The target is an HPt domain-containing protein from an Alphaproteobacteria bacterium.

Target sequence: MGYDVDVIDLDMLKQVQTLLKERWPELVDGYLESATTYIDNIKNGLVDGDAHVVSSNAHPLKSSSSGIGIVSVGEIAGAIEDGAKGAIENGADMSHLDDLVLLLDDAFQRAVPRLRATVGECASV

Starting nanobody binder, numbered sequentially along its chain: QVQLVETGGGLVQAGGSLRLSCAASGRGFSIYVMAWFRQAPGTEREFVALILNFGWAFYADSVKGRFVISRDNDKNMAYLQMNSLKSEDTAIYYCGATVLSDEGGVLDSGEIAYWGQGTQVTVSS

All structures and binding outcomes here are computed predictions, not measurements.

## Variant 1: F54Y

The F54Y variant's predicted engagement with the target fades. The binder's Phe54, in CDR2, lies against target Ser64, Gly67 and Ile68, whereas the tyrosine version yields no reliable bound arrangement. The contacts do not explain why one added hydroxyl matters. The starting design remains the template, the best design so far, on which the next variant is built.

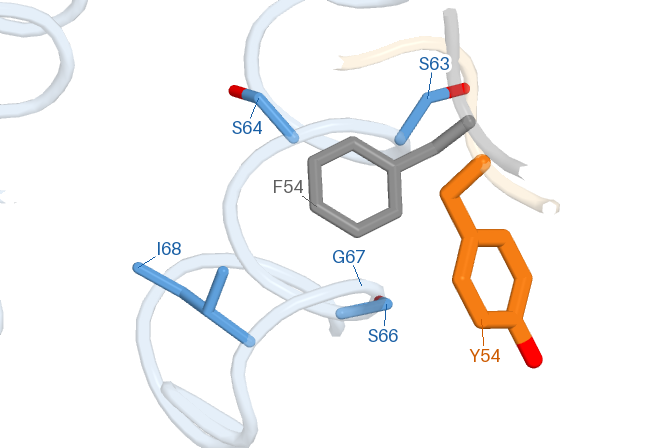
F54Y beside target Ser63, Ser64, Gly67 and Ile68, with the old side chain gray, the new one orange and target residues blue. Each close-up shows one of several predicted models, with close polar atoms joined by dashes; the text follows the consensus of the predictions, so the two can differ.

## Variant 2: L52N

In the modelled complex, L52N is a strongly affinity-reducing change. Leu52 in the binder's CDR2 only grazes target Leu19 and Leu27, yet with asparagine the binder cannot be placed with confidence. A polar amide probably fares badly beside leucine side chains, which offer it no hydrogen bonds. The template keeps Leu52.

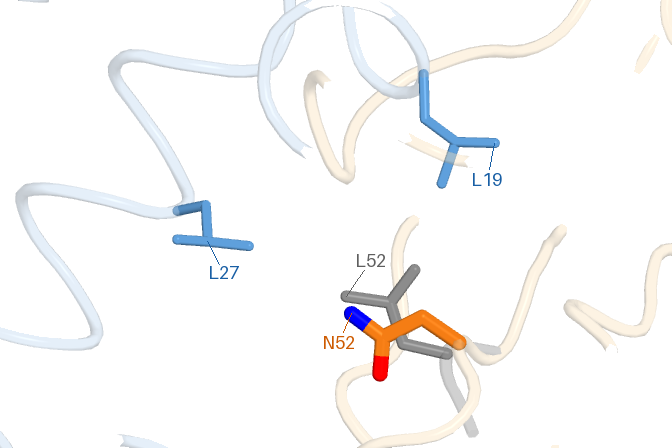
L52N, overlaid on the template's pose, near target Leu19 and Leu27.

## Variant 3: F58L

With F58L, the binder is expected to bind more tightly. Its CDR2 residue Phe58 contacts target Leu20, Glu26 and Leu27, while the smaller Leu58 rests against target Arg23 and Glu26. The binder's Trp56 also changes partners, leaving target Gly30, Tyr31 and Ser64 for Leu20 and Glu26. Removing one ring may let its neighbor settle onto the hydrophobic surface. F58L enters the template.

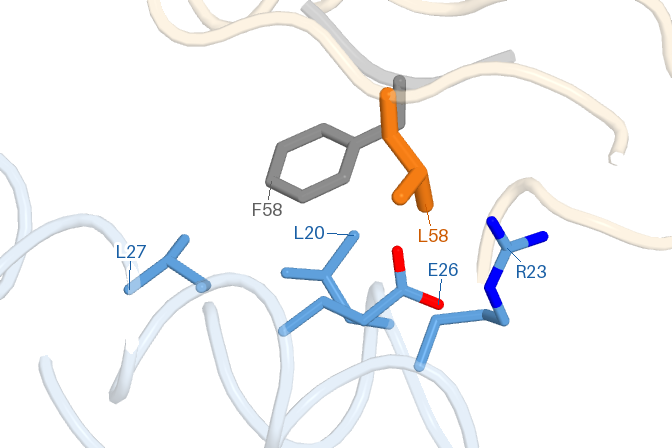
F58L with target Leu20, Arg23, Glu26 and Leu27.

## Variant 4: V33R/G105R/E111P

Compared with the template, V33R/G105R/E111P is predicted to reduce affinity sharply. Beforehand, Val33 in the binder's CDR1 touches target Leu19. In CDR3, Gly105 skims target Thr18, Leu19 and Lys21, and Glu111 forms a salt bridge with that lysine.

The variant gives no dependable complex. Adding two bulky positive residues near a leucine and a lysine while removing a negative one is plausibly unfavorable, but no single substitution can be blamed. None is kept.

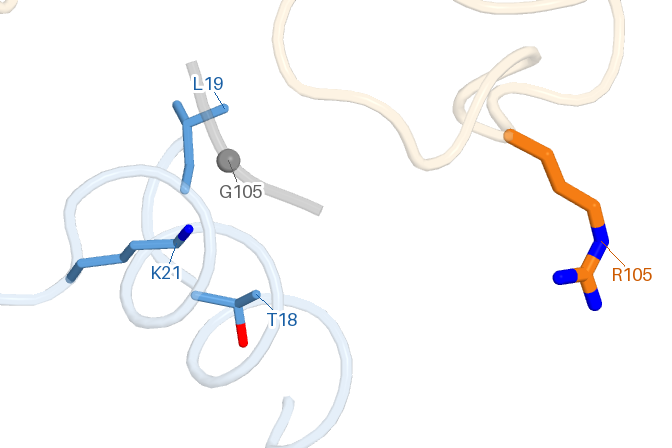
G105R, overlaid on the template's pose, near target Thr18, Leu19 and Lys21.

## Variant 5: F54Y

With F54Y applied to the template that now carries Leu58, predicted binding is maintained. Both rings lie against target Ser63, Ser64, Gly67 and Ile68. The same substitution is unfavorable in the starting design, so its effect appears to depend on the surrounding residues. The template retains Phe54.

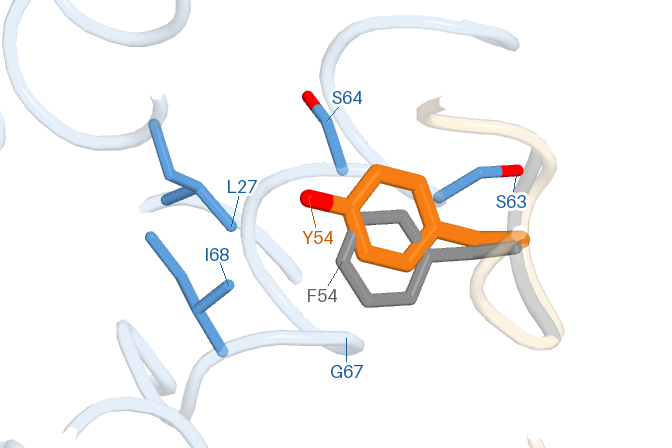
F54Y with target Leu27, Ser63, Ser64, Gly67 and Ile68.

## Variant 6: F54Y/W56F/V106A

The model suggests that F54Y/W56F/V106A leaves affinity higher than before. The binder's Tyr54 keeps the contacts of Phe54. Its Phe56 meets target Glu26 and Leu27 as Trp56 does, but gives up Leu20. In CDR3, Ala106 preserves both the packing of Val106 against target Leu19 and their backbone-to-backbone hydrogen bond, which needs no large side chain.

Smaller residues at 56 and 106 may fit more comfortably, but neither is tested alone, so the gain belongs to the combination. All three substitutions join the template.

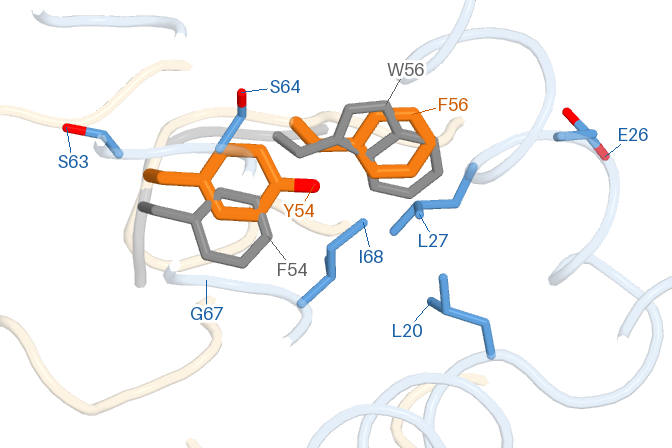
F54Y and W56F with target Leu20, Glu26, Leu27, Ser63, Ser64, Gly67 and Ile68.

## Variant 7: L107P

The L107P variant's engagement with the target is predicted to fade drastically. Leu107 in the binder's CDR3 leans on target Arg23, and with proline no convincing bound position emerges. Proline both shortens the nonpolar reach and constrains the backbone, and either effect could unsettle the loop. Leu107 stays.

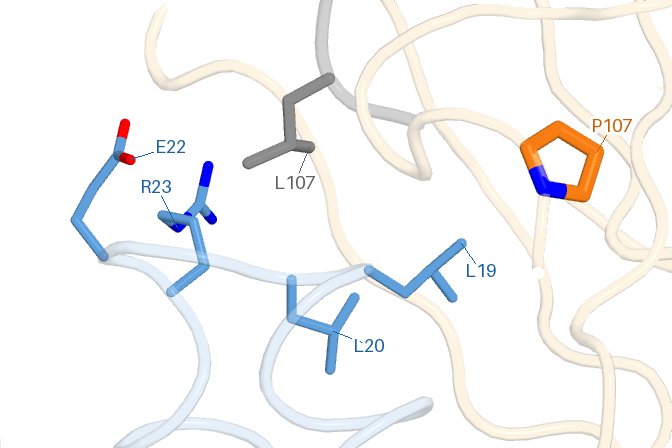
L107P, overlaid on the template's pose, near target Leu19, Leu20, Glu22 and Arg23.

## Variant 8: D102S

In the computed complex, D102S is an affinity-reducing change. Aspartate and serine at this CDR3 position both just brush target Gln15 and Thr18, but the binder's Leu100 loses its contact with Gln15. Asp102 may therefore act indirectly, by helping to shape the loop. It remains in the template.

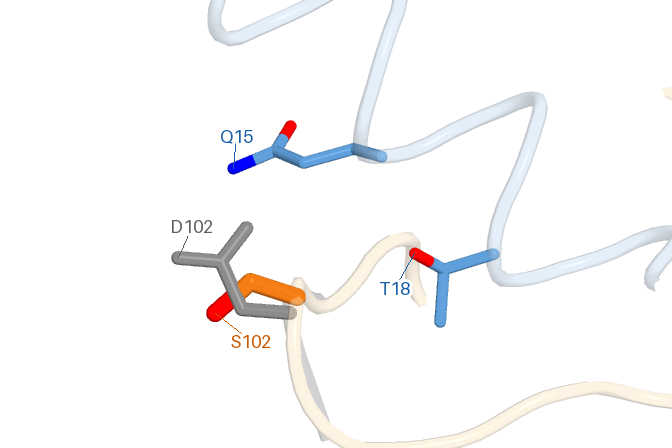
D102S with target Gln15 and Thr18.

## Variant 9: G105S

With G105S, tighter binding is expected. Where the binder's Gly105 hardly reaches the target, Ser105 nestles against target Leu19 and Lys21 and hydrogen-bonds to the Leu19 backbone. The salt bridge between binder Glu111 and target Lys21 disappears. A small polar side chain that can reach the target's backbone seems to outweigh that loss, and G105S is carried forward.

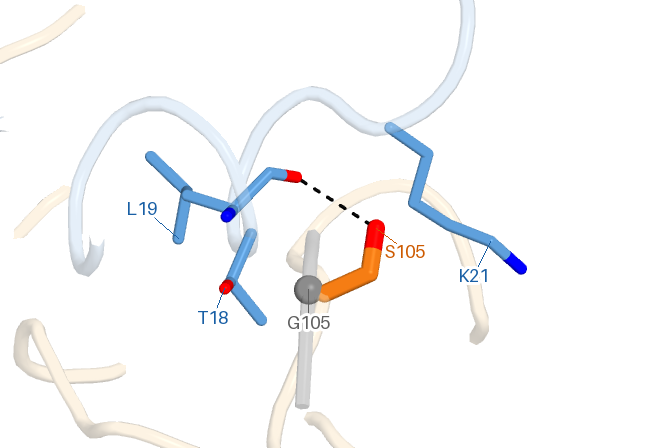
G105S with target Thr18, Leu19 and Lys21.

## Variant 10: L107N

Relative to the template, L107N is predicted to reduce affinity greatly. The binder's Leu107 rests on target Arg23, while the asparagine variant has no trustworthy placement. Asparagine lacks proline's backbone constraint, so the two results together suggest a need for leucine's nonpolar bulk, perhaps against the aliphatic part of the arginine. The template is unchanged.

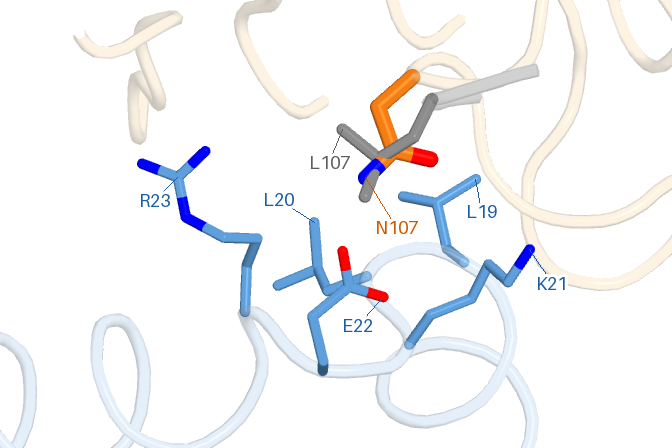
L107N, overlaid on the template's pose, near target Leu19 through Arg23.

## Variant 11: L100M

With L100M applied, modelled binding holds about steady. Leu100 in the binder's CDR3 touches target Gln15, Val16 and Leu19, whereas Met100 keeps only Val16. A flexible hydrophobic side chain apparently serves about as well despite its narrower footprint. The template keeps Leu100.

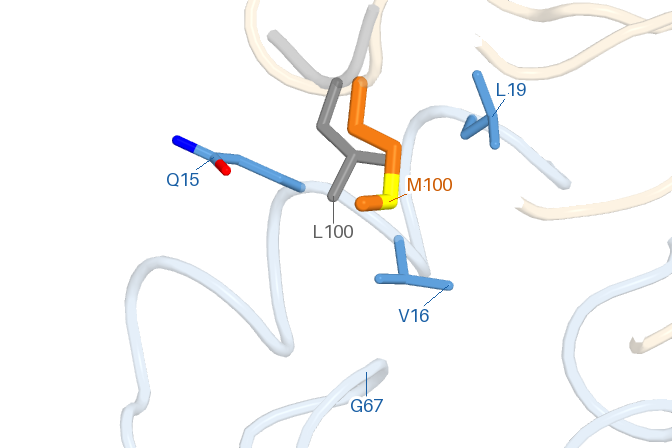
L100M with target Gln15, Val16, Leu19 and Gly67.

## Variant 12: F56G

The model suggests that F56G leaves affinity far lower than before. The binder's Phe56 covers target Glu26 and Leu27, but glycine makes no lasting contact, and binder Leu58 also loses target Arg23. Deleting the ring probably opens a gap and loosens CDR2. Phe56 is retained.

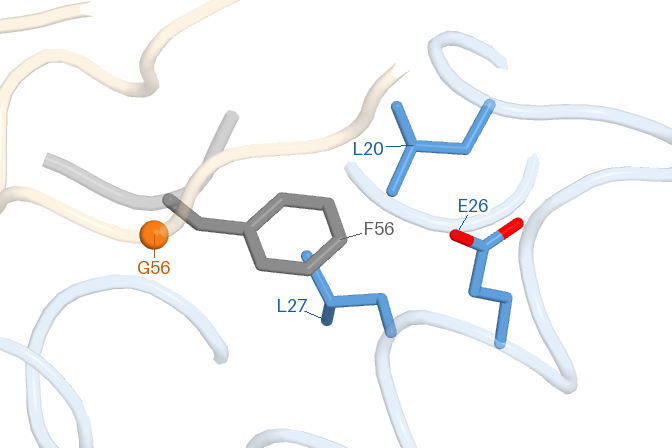
F56G with target Leu20, Glu26 and Leu27.

## Variant 13: V99R

The V99R variant's predicted engagement with the target intensifies. Neither valine nor arginine at this CDR3 position touches the target consistently, and the binder's Ser105 loses its packing against target Leu19. These contacts do not account for the gain. V99R enters the template.

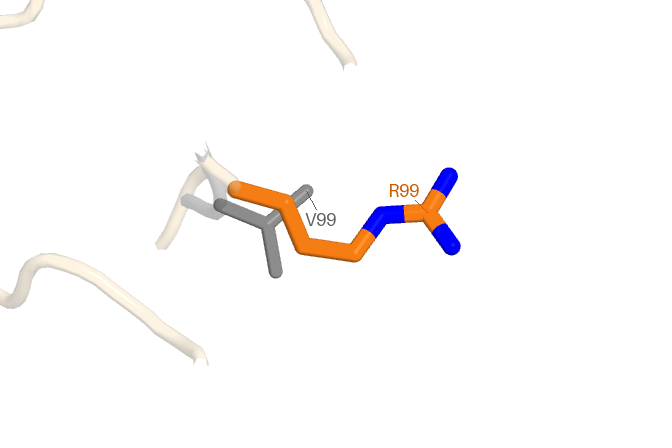
V99R, with no target residue near enough to be drawn.

## Variant 14: L52Y

For the modelled complex, L52Y is a severely affinity-reducing change. The binder's Leu52 sits at the edge of contact with target Val16, Leu19, Leu20 and Leu27, and tyrosine leaves the binding mode uncertain. Taken with L52N, this suggests a space suited to a medium-sized nonpolar residue, with tyrosine too large or too polar at its tip. Leu52 stays.

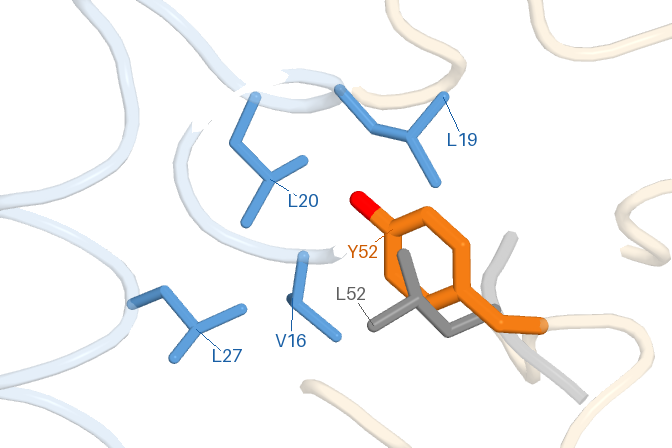
L52Y with target Val16, Leu19, Leu20 and Leu27.

## Variant 15: Y59F

With Y59F, the binder is expected to bind about as tightly. This CDR2 residue hydrogen-bonds to target Arg23 through its own backbone in both versions, which probably explains why the side-chain hydroxyl is dispensable. The template keeps Tyr59.

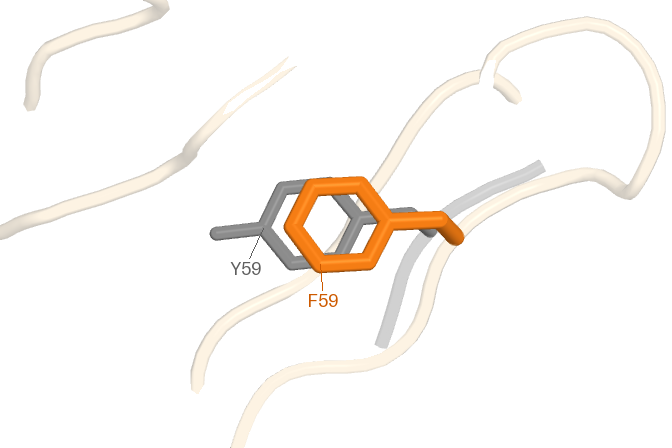
Y59F, with no target residue near enough to be drawn.

## Variant 16: Y54N

Compared with the template, Y54N is predicted to reduce affinity steeply. The binder's Tyr54 spans target Ser63, Ser64, Gly67 and Ile68. Asn54 reaches only Ser64 and Gly67, although it adds a hydrogen bond to the Ser64 backbone, and the binder's framework Lys64 gains a salt bridge with target Glu26. These polar gains apparently cannot replace a broad ring lying on the helix. Tyr54 is retained.

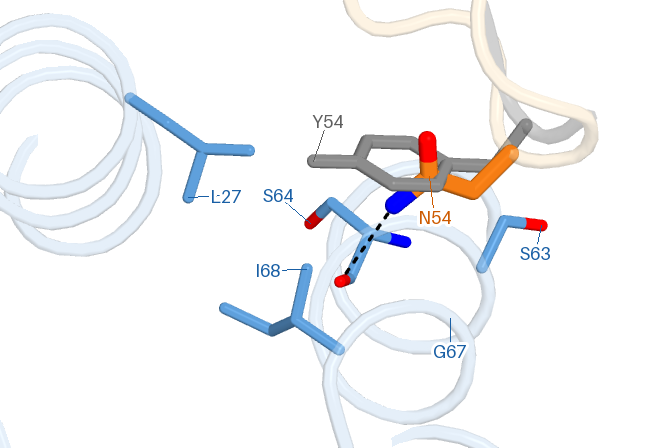
Y54N with target Leu27, Ser63, Ser64, Gly67 and Ile68.

## The final design

The best design overall carries F54Y/W56F/F58L/V99R/G105S/V106A. It is predicted to bind far better than the starting nanobody, with a confidently modelled interface.

Final sequence: QVQLVETGGGLVQAGGSLRLSCAASGRGFSIYVMAWFRQAPGTEREFVALILNYGFALYADSVKGRFVISRDNDKNMAYLQMNSLKSEDTAIYYCGATRLSDEGSALDSGEIAYWGQGTQVTVSS

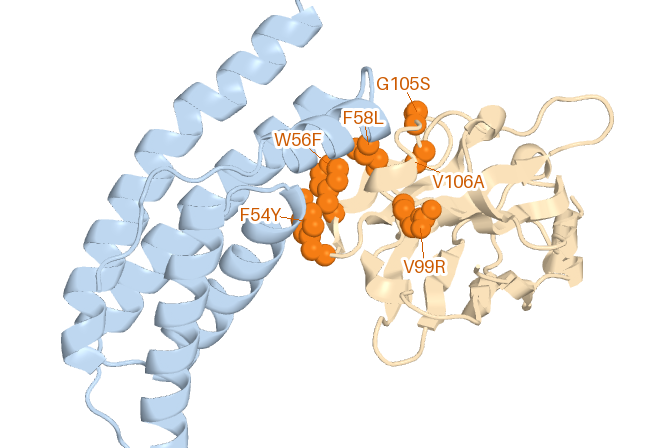
The whole final complex, with the target pale blue, the binder pale orange and side chains that differ from the start as orange spheres.

## What this target wants

The predictions favor nonpolar cover for target Val16, Leu19, Leu20 and Leu27, supplied by binder Val33, Leu50, Phe56, Leu100, Ala106 and Leu107. In the binder's CDR2, they favor aromatic rings at 54, against target Ser63, Ser64, Gly67 and Ile68, and at 56, against target Glu26 and Leu27. Leucine suits positions 52 and 58, while 59 bonds through its backbone and accepts tyrosine or phenylalanine.

In CDR3, they favor small residues, Ser105 and Ala106, that hydrogen-bond to the backbone of target Leu19, along with leucine at 107 and leucine or methionine at 100. Binder Arg99 and Asp102 are also preferred, despite little or no direct contact.

The changes to avoid in the binder are removing the ring at 54 or 56, placing asparagine or tyrosine at 52, placing proline or asparagine at 107, and combining V33R/G105R/E111P. In these predictions, well-fitted packing and backbone hydrogen bonds around target Leu19 appear to matter more than salt bridges.